# Designing a minibinder against pyridoxine 5'-phosphate synthase

Target, bacterial pyridoxine 5'-phosphate synthase: MAELLLGVNIDHIATLRNARGTAYPDPVQAAFIAEQAGADGITVHLREDRRHITDRDVRILRQTLDTRMNLEMAVTEEMLNIACETQPHFCCLVPEKTPGSDHRRRTGRGGPARQNARCL

Starting binder, 92 residues: GKLSTTAVISKSDDDSTDILKIIIGEDGNPAPIEATFFAPDGEFDFDFIDRVLRPFVRFMLRNFDDYDEDFDLDRYMRRLMRRIRRLIRRHQ

The site combines a target strand, Leu6 to Asn9, with the preceding loop and two helices, one bearing Ile13, Leu16 and Arg20, the other Ile33 and Ala37. The binder's third strand pairs with the target backbone at Leu5, Gly7 and Asn9, while its first helix covers the neighbouring hydrophobic surface.

All structures and effects here come from computation, not experiment. Every swap is in the binder, and each mutant is built on and compared with the reference, the best design up to that point.

## The strand's end and the helix face

Pro40Leu is assessed. Verdict: a predicted loss. Binder Pro40 lies in the loop after the pairing strand, against target Leu5. With leucine the complex cannot be modelled reliably, so the cause is unclear, and proline stays.

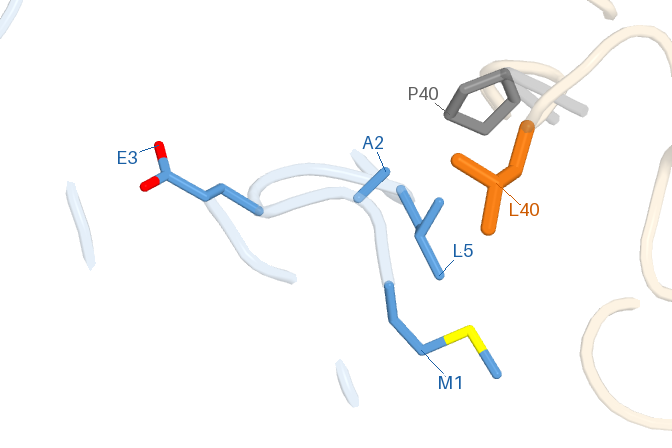
Pro40Leu near target Glu3 and Leu5, with the old side chain gray, the new one orange and target residues blue. Each close-up shows one of several predicted models, with close polar atoms joined by dashes; some don't hold up in repeat predictions, and the text doesn't count them.

With Phe48Trp and Phe64Ile, predicted binding is enhanced. On the binder helix, Phe48 contacts target Leu6 and Gly38, whereas the larger tryptophan spans Leu5 and Leu6, plausibly covering more hydrophobic surface. Position 64 only grazes target Arg20 either way. Neither swap can take sole credit, and both enter the reference.

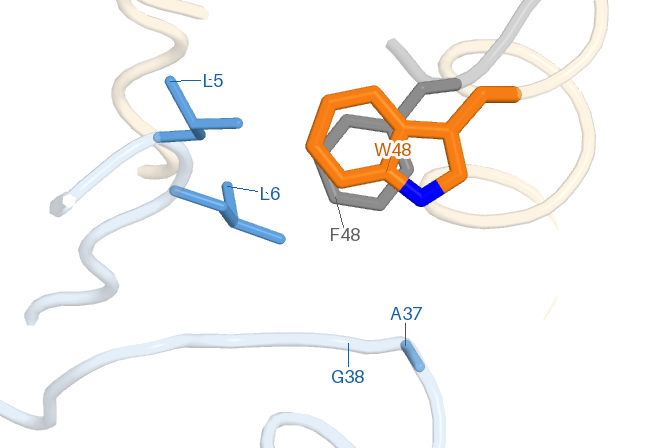
Phe48Trp beside target Leu5, Leu6, Ala37 and Gly38.

Introduced into the reference, Phe59Trp tightens predicted binding and is kept. This helix position retains target Ile13, Gln29, Ala30 and Ile33 but gives up Pro25. Elsewhere, binder Pro30 gains target Thr15 and binder Glu34 settles against target Asn9, while contacts from binder Pro32, Ile33 and Asn63 lapse. The broader ring may fill this largely nonpolar patch better.

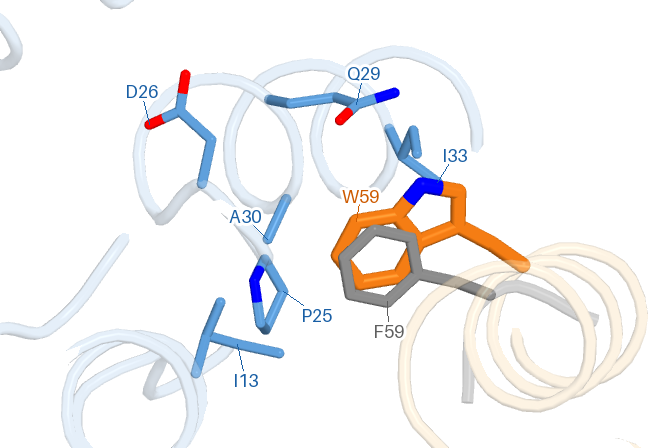
Phe59Trp among target Ile13, Pro25, Gln29, Ala30 and Ile33.

Thr17Leu is tested with Val52Ala. Verdict: a large predicted loss. Binder loop position 17 has no lasting hold on the target in either form. Val52, on the helix, rests against target Leu6 and Ala37, which alanine scarcely reaches. The binder shifts, bringing its Pro40 against target Glu3. Lost hydrophobic bulk is a likely cause, though the swaps are not separated.

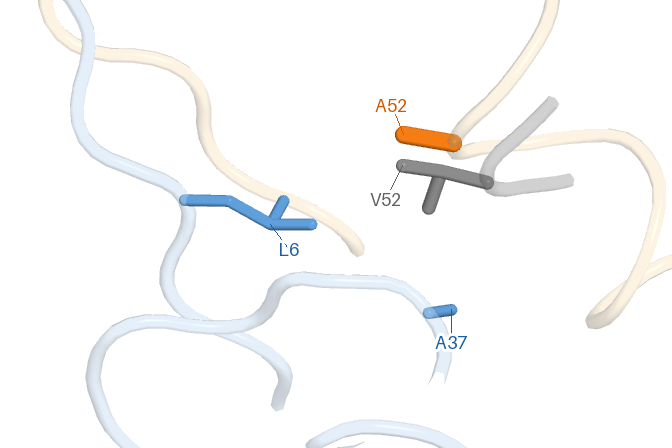
Val52Ala next to target Leu6 and Ala37.

## The pairing strand and the helix tip

In the presence of Pro30Asn and Phe38Trp, predicted binding is greatly diminished. Binder Pro30, in the loop before the strand, lies on target His12 and Thr15, and asparagine holds neither. Trp38 keeps the backbone hydrogen bond to target Leu5 but trades Leu4 and Pro112 for Leu6 and Gly7. Binder Pro32 also leaves target Leu16. Either swap could be responsible.

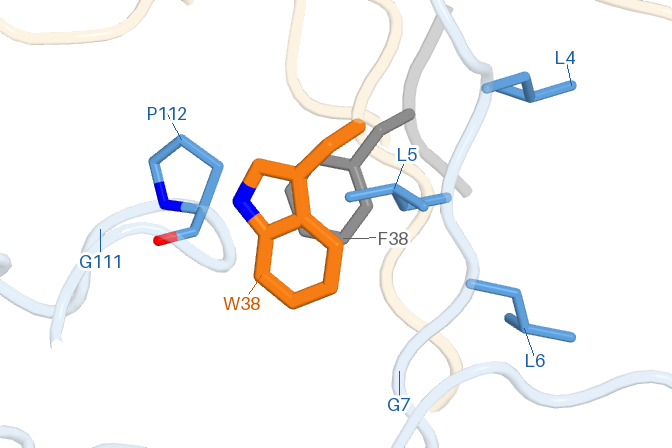
Phe38Trp beside target Leu4, Leu5, Leu6, Gly7 and Pro112.

Built into the reference, Ile64Lys sharply loosens predicted binding. In the current reference, Ile64 at the helix tip nestles against target Leu16 and Pro25, and its backbone hydrogen-bonds to target Arg20. Lysine merely brushes Arg20, and a salt bridge from binder Asp65 to that arginine does not compensate. A positive charge probably suits neither the nonpolar patch nor the arginine beside it.

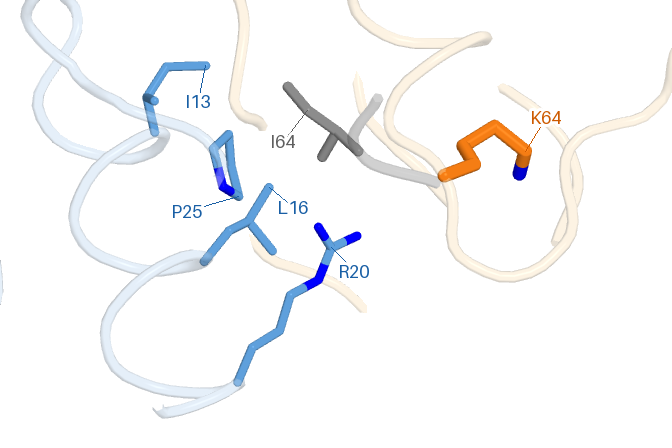
Ile64Lys near target Leu16, Arg20 and Pro25.

Asp13Phe is tested with Phe37Met. Verdict: a large predicted loss. Binder Asp13 is in a loop with no regular target contact, while Phe37, on the strand, leans on target Leu6. The mutant has no dependable placement. Losing the ring or exposing a greasy loop residue could each contribute.

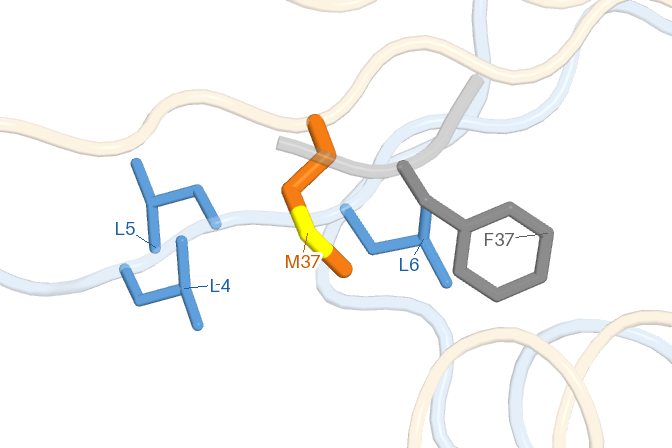
Phe37Met beside target Leu4, Leu5 and Leu6.

With Phe38Ala and Phe56Asp, predicted binding falls steeply. Binder Phe38 covers target Leu4, Leu5 and Pro112, and Phe56, on the helix, covers target Val8, Ile33 and Ala34. No trustworthy complex emerges. One swap removes a ring and the other puts a charge on a hydrophobic patch, so both are plausible causes.

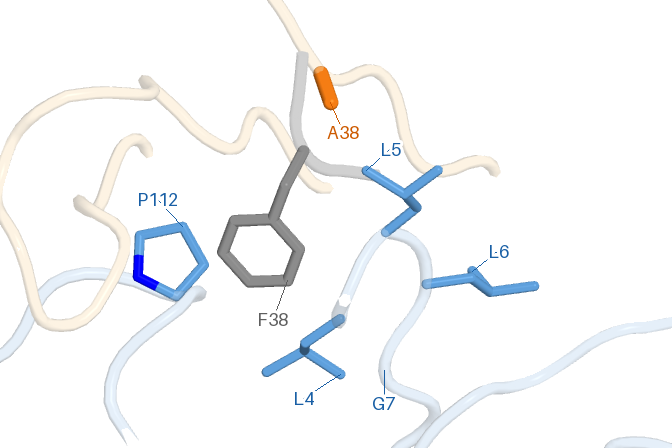
Phe38Ala, with the mutant laid onto the earlier pose, near target Leu4, Leu5 and Pro112.

Added to the reference, Phe38Trp and Ile64Phe loosen predicted binding. Here Trp38 keeps phenylalanine's contacts and adds target Leu6, Gly7 and Gly111. Phe64, however, only skims target Leu16 and Arg20, losing Pro25 and the hydrogen bond. The cost may lie at the helix tip, but both mutants carrying Trp38 fare poorly, so it remains suspect too.

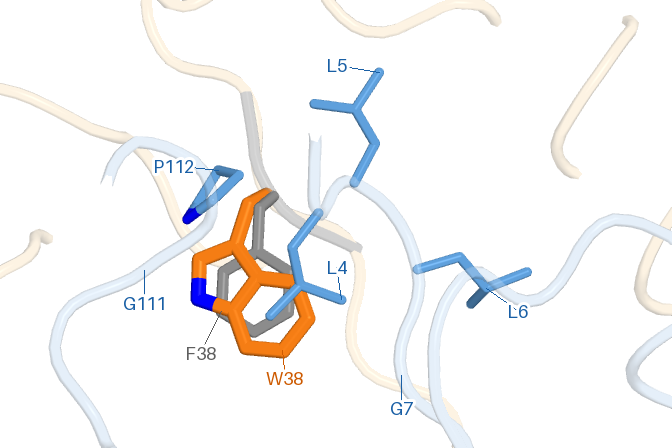
Phe38Trp among target Leu4, Leu5, Leu6, Gly7, Gly111 and Pro112.

## The middle of the helix and the strand's entry

Phe56Met is assessed. Verdict: a predicted gain, and it joins the reference. Methionine keeps target Val8 but lets go of target Ile33 and Ala34, so the contacts do not explain the improvement. A flexible nonpolar chain may simply fit here with less strain than a rigid ring.

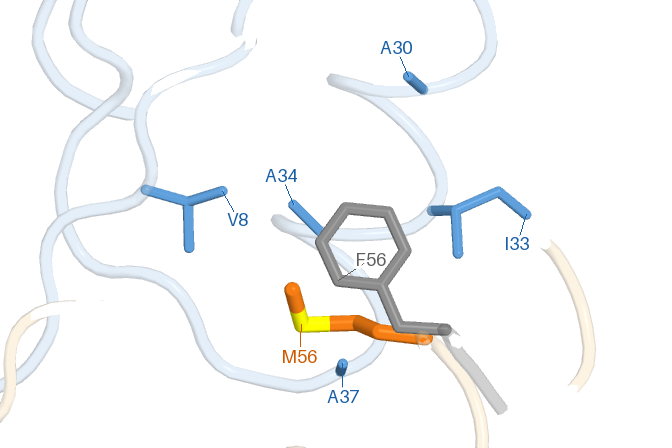
Phe56Met beside target Val8, Ile33 and Ala34.

In the presence of Glu34Arg and Met56Gln, predicted binding is greatly diminished. Binder Glu34 pairs through its backbone with target Asn9, and Met56 touches target Val8. The mutant's position on the target is uncertain. Glutamine is close to methionine in size but polar, which may hurt as aspartate might have, although the charge reversal at 34 could also be to blame.

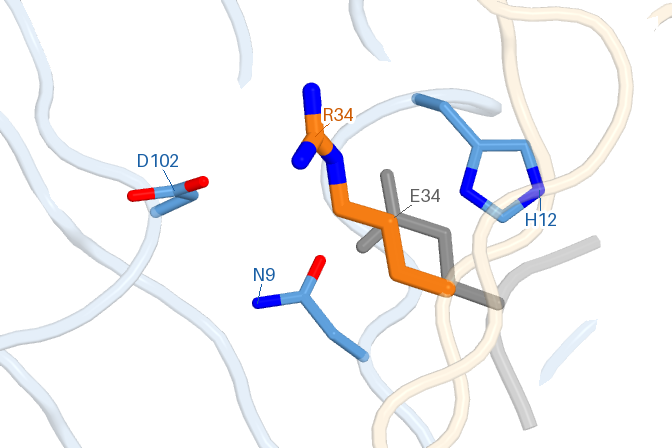
Glu34Arg near target Asn9, His12 and Asp102.

Engineered into the reference, Ala31Tyr markedly weakens predicted binding. Both side chains at this loop position make only glancing contact with target His12. Binder Pro30 gains target Leu16, but binder Ile64 loses it and binder Phe38 loses target Leu4. The bulky ring seems to act indirectly, perhaps by reshaping the loop.

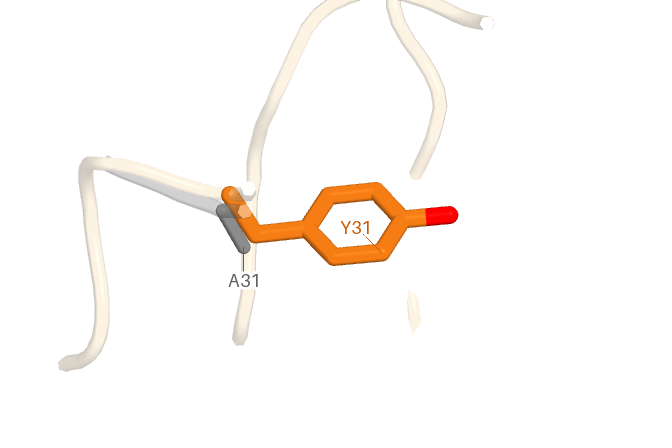
Ala31Tyr, with no target residue close enough to be drawn.

Pro32Ser is tested with Pro55Arg. Verdict: a predicted gain, and both are carried forward. Position 32, at the strand's entry, stays marginal to the interface, though binder Asn29, Pro30 and Ala31 now meet target Leu16 and Pro30 leaves target His12. Binder Pro55 hardly reaches target Ile33 and Ala37, whereas arginine lies along Ala37 and hydrogen-bonds to target Gln36. Removing a proline may also steady the helix, but the credit cannot be divided.

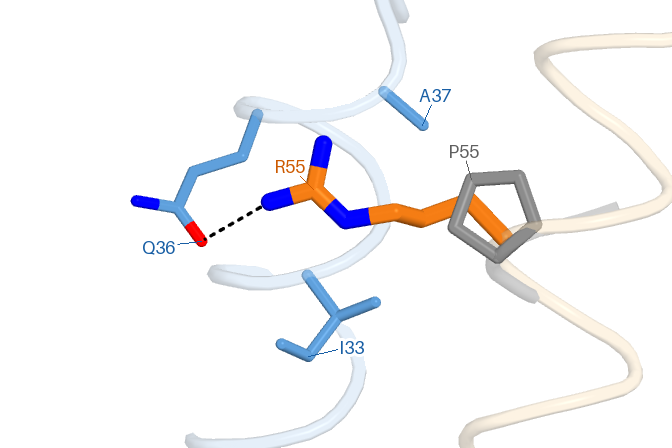
Pro55Arg beside target Ile33, Gln36 and Ala37.

## Along the edges of the interface

With Glu43Val and Ile64Leu, predicted binding is essentially unaffected, and the reference stands. Binder loop position 43 goes from no stable contact to a light touch on target Leu4. Leu64 keeps target Pro25 but not Leu16. Binder Trp48 moves from target Leu5 to Leu4 and Gly38, while binder Phe38 and Pro40 lose target Leu4 and Leu5 respectively. These exchanges may offset one another.

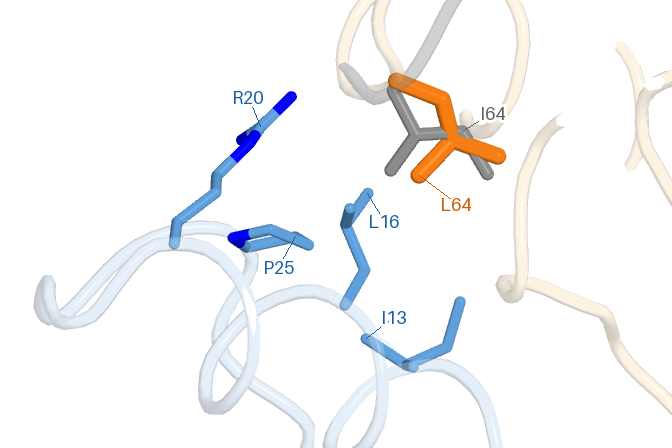
Ile64Leu near target Leu16, Arg20 and Pro25, with the old binder laid onto the new pose.

Placed in the reference, Phe38Tyr and Pro40Leu preserve predicted binding and are not adopted. Tyr38 holds target Leu5 but loses Leu4, which binder Phe44 and Trp48 take up. Leu40 touches target Glu3 and Leu5 and forms a backbone hydrogen bond to Glu3. Since Pro40Leu alone is unfavourable in the starting design, its effect seems to depend on context.

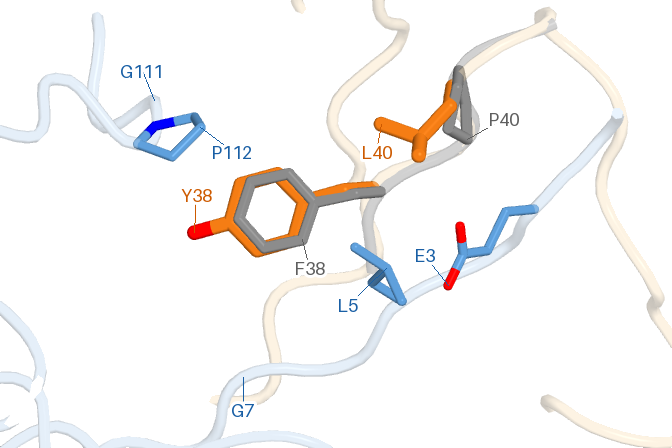
Phe38Tyr and Pro40Leu near target Glu3, Leu5 and Pro112, with the old binder laid onto the new pose.

Phe38Tyr is assessed alone. Verdict: predicted neutral, so phenylalanine stays. Tyrosine keeps target Leu4 and Leu5 and the backbone bond to Leu5. The shared ring apparently does the work, with little added by the hydroxyl.

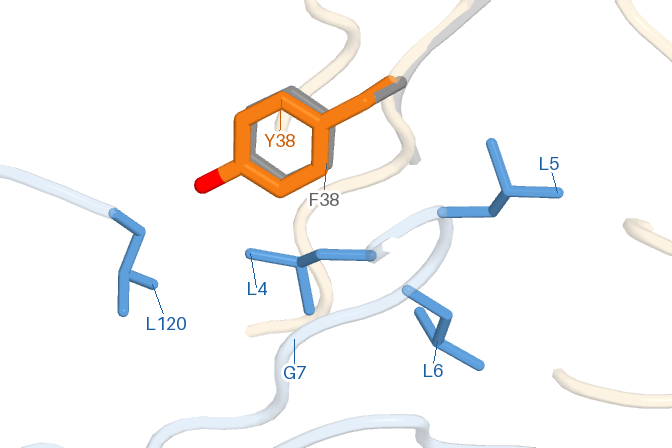
Phe38Tyr beside target Leu4, Leu5, Leu6 and Gly7.

In the presence of Val52Trp and Ile64His, predicted binding is about unchanged, and neither is retained. Trp52 keeps target Leu6 and Ala37, adds Val8, Ala34 and Gly38, and hydrogen-bonds to the backbone of Ala34. Binder Met56 also reaches target Ile33 and Ala34. His64, meanwhile, releases target Leu16 and Pro25. A gain at one position may cancel a loss at the other.

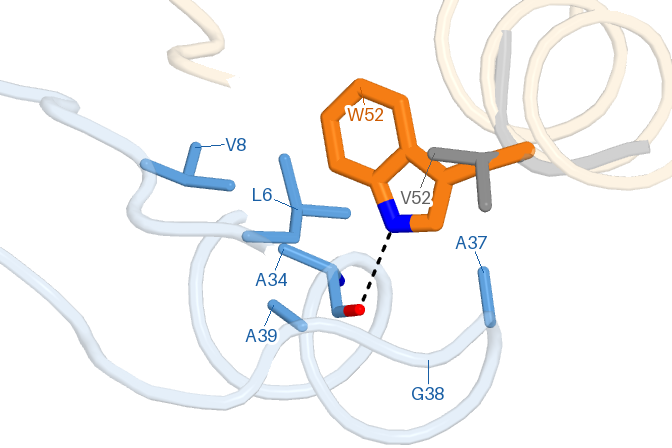
Val52Trp among target Leu6, Val8, Ala34, Ala37 and Gly38.

Introduced alone, Ile64Leu maintains predicted binding, and the reference keeps isoleucine. Leucine again rests on target Pro25 without Leu16, suggesting that a similar aliphatic side chain suffices even without that contact.

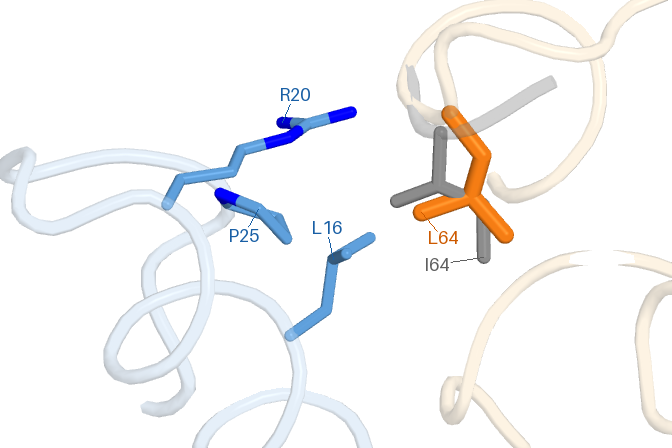
Ile64Leu beside target Leu16, Arg20 and Pro25, with the old binder laid onto the new pose.

Asn29Asp is tested with Glu34Asp. Verdict: a predicted loss. Binder Asp29 still touches target Leu16, and Asp34 keeps its contact and backbone bond with target Asn9. However, binder Ile33 loses target Ile13, and the hydrogen bond from binder Arg55 moves to the backbone of target Gln36. These shifts, or the new charge beside a leucine, may account for the decline.

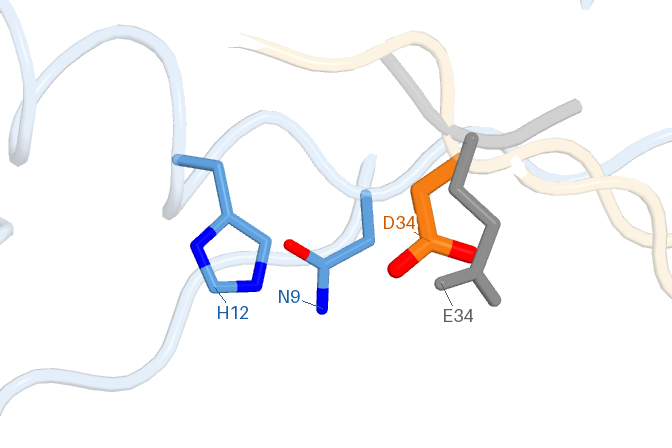
Glu34Asp near target Asn9 and His12.

## What the target asks of a binder

The best design carries Pro32Ser, Phe48Trp, Pro55Arg, Phe56Met, Phe59Trp and Phe64Ile. Its interface is modelled with confidence, and it is predicted to bind far better than the start.

Final binder: GKLSTTAVISKSDDDSTDILKIIIGEDGNPASIEATFFAPDGEFDFDWIDRVLRRMVRWMLRNIDDYDEDFDLDRYMRRLMRRIRRLIRRHQ

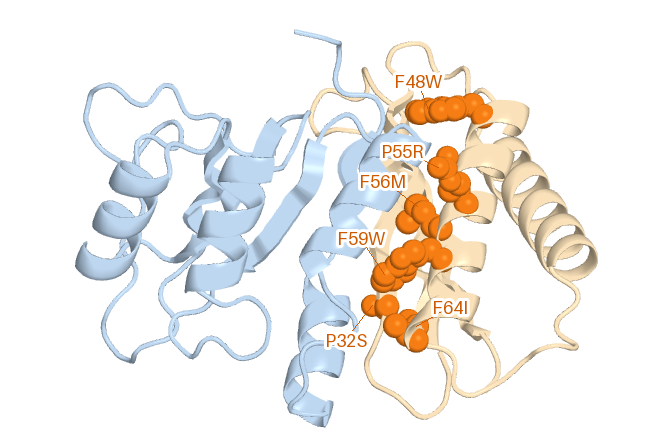
The whole final complex, with the target pale blue, the binder pale orange and side chains that differ from the start as orange spheres.

The predictions favor a strand whose positions 34, 36 and 38 pair with the backbone of target Asn9, Gly7 and Leu5. Binder Phe37 covers target Leu6, and position 38 takes phenylalanine or tyrosine against target Leu4 and Leu5.

On the binder helix, they favor a hydrophobic face: Trp48 over target Leu5 and Leu6, at least valine's bulk at 52, flexible Met56 on target Val8, and Trp59 between target Ile13 and Ile33. Binder Arg55 supplies a polar link to target Gln36, and isoleucine or leucine at 64 meets target Pro25. The support for Trp48, Arg55 and bulk at 52 comes only from paired swaps.

The clearest things to avoid are lysine at binder position 64 and tyrosine at 31. Paired swaps also caution against polar residues at 56, alanine or tryptophan at 38, and replacing binder Pro30, Glu34 or Phe37. Overall, the models favor well-fitted nonpolar side chains around an intact strand pairing, and extra contacts alone do not ensure a gain.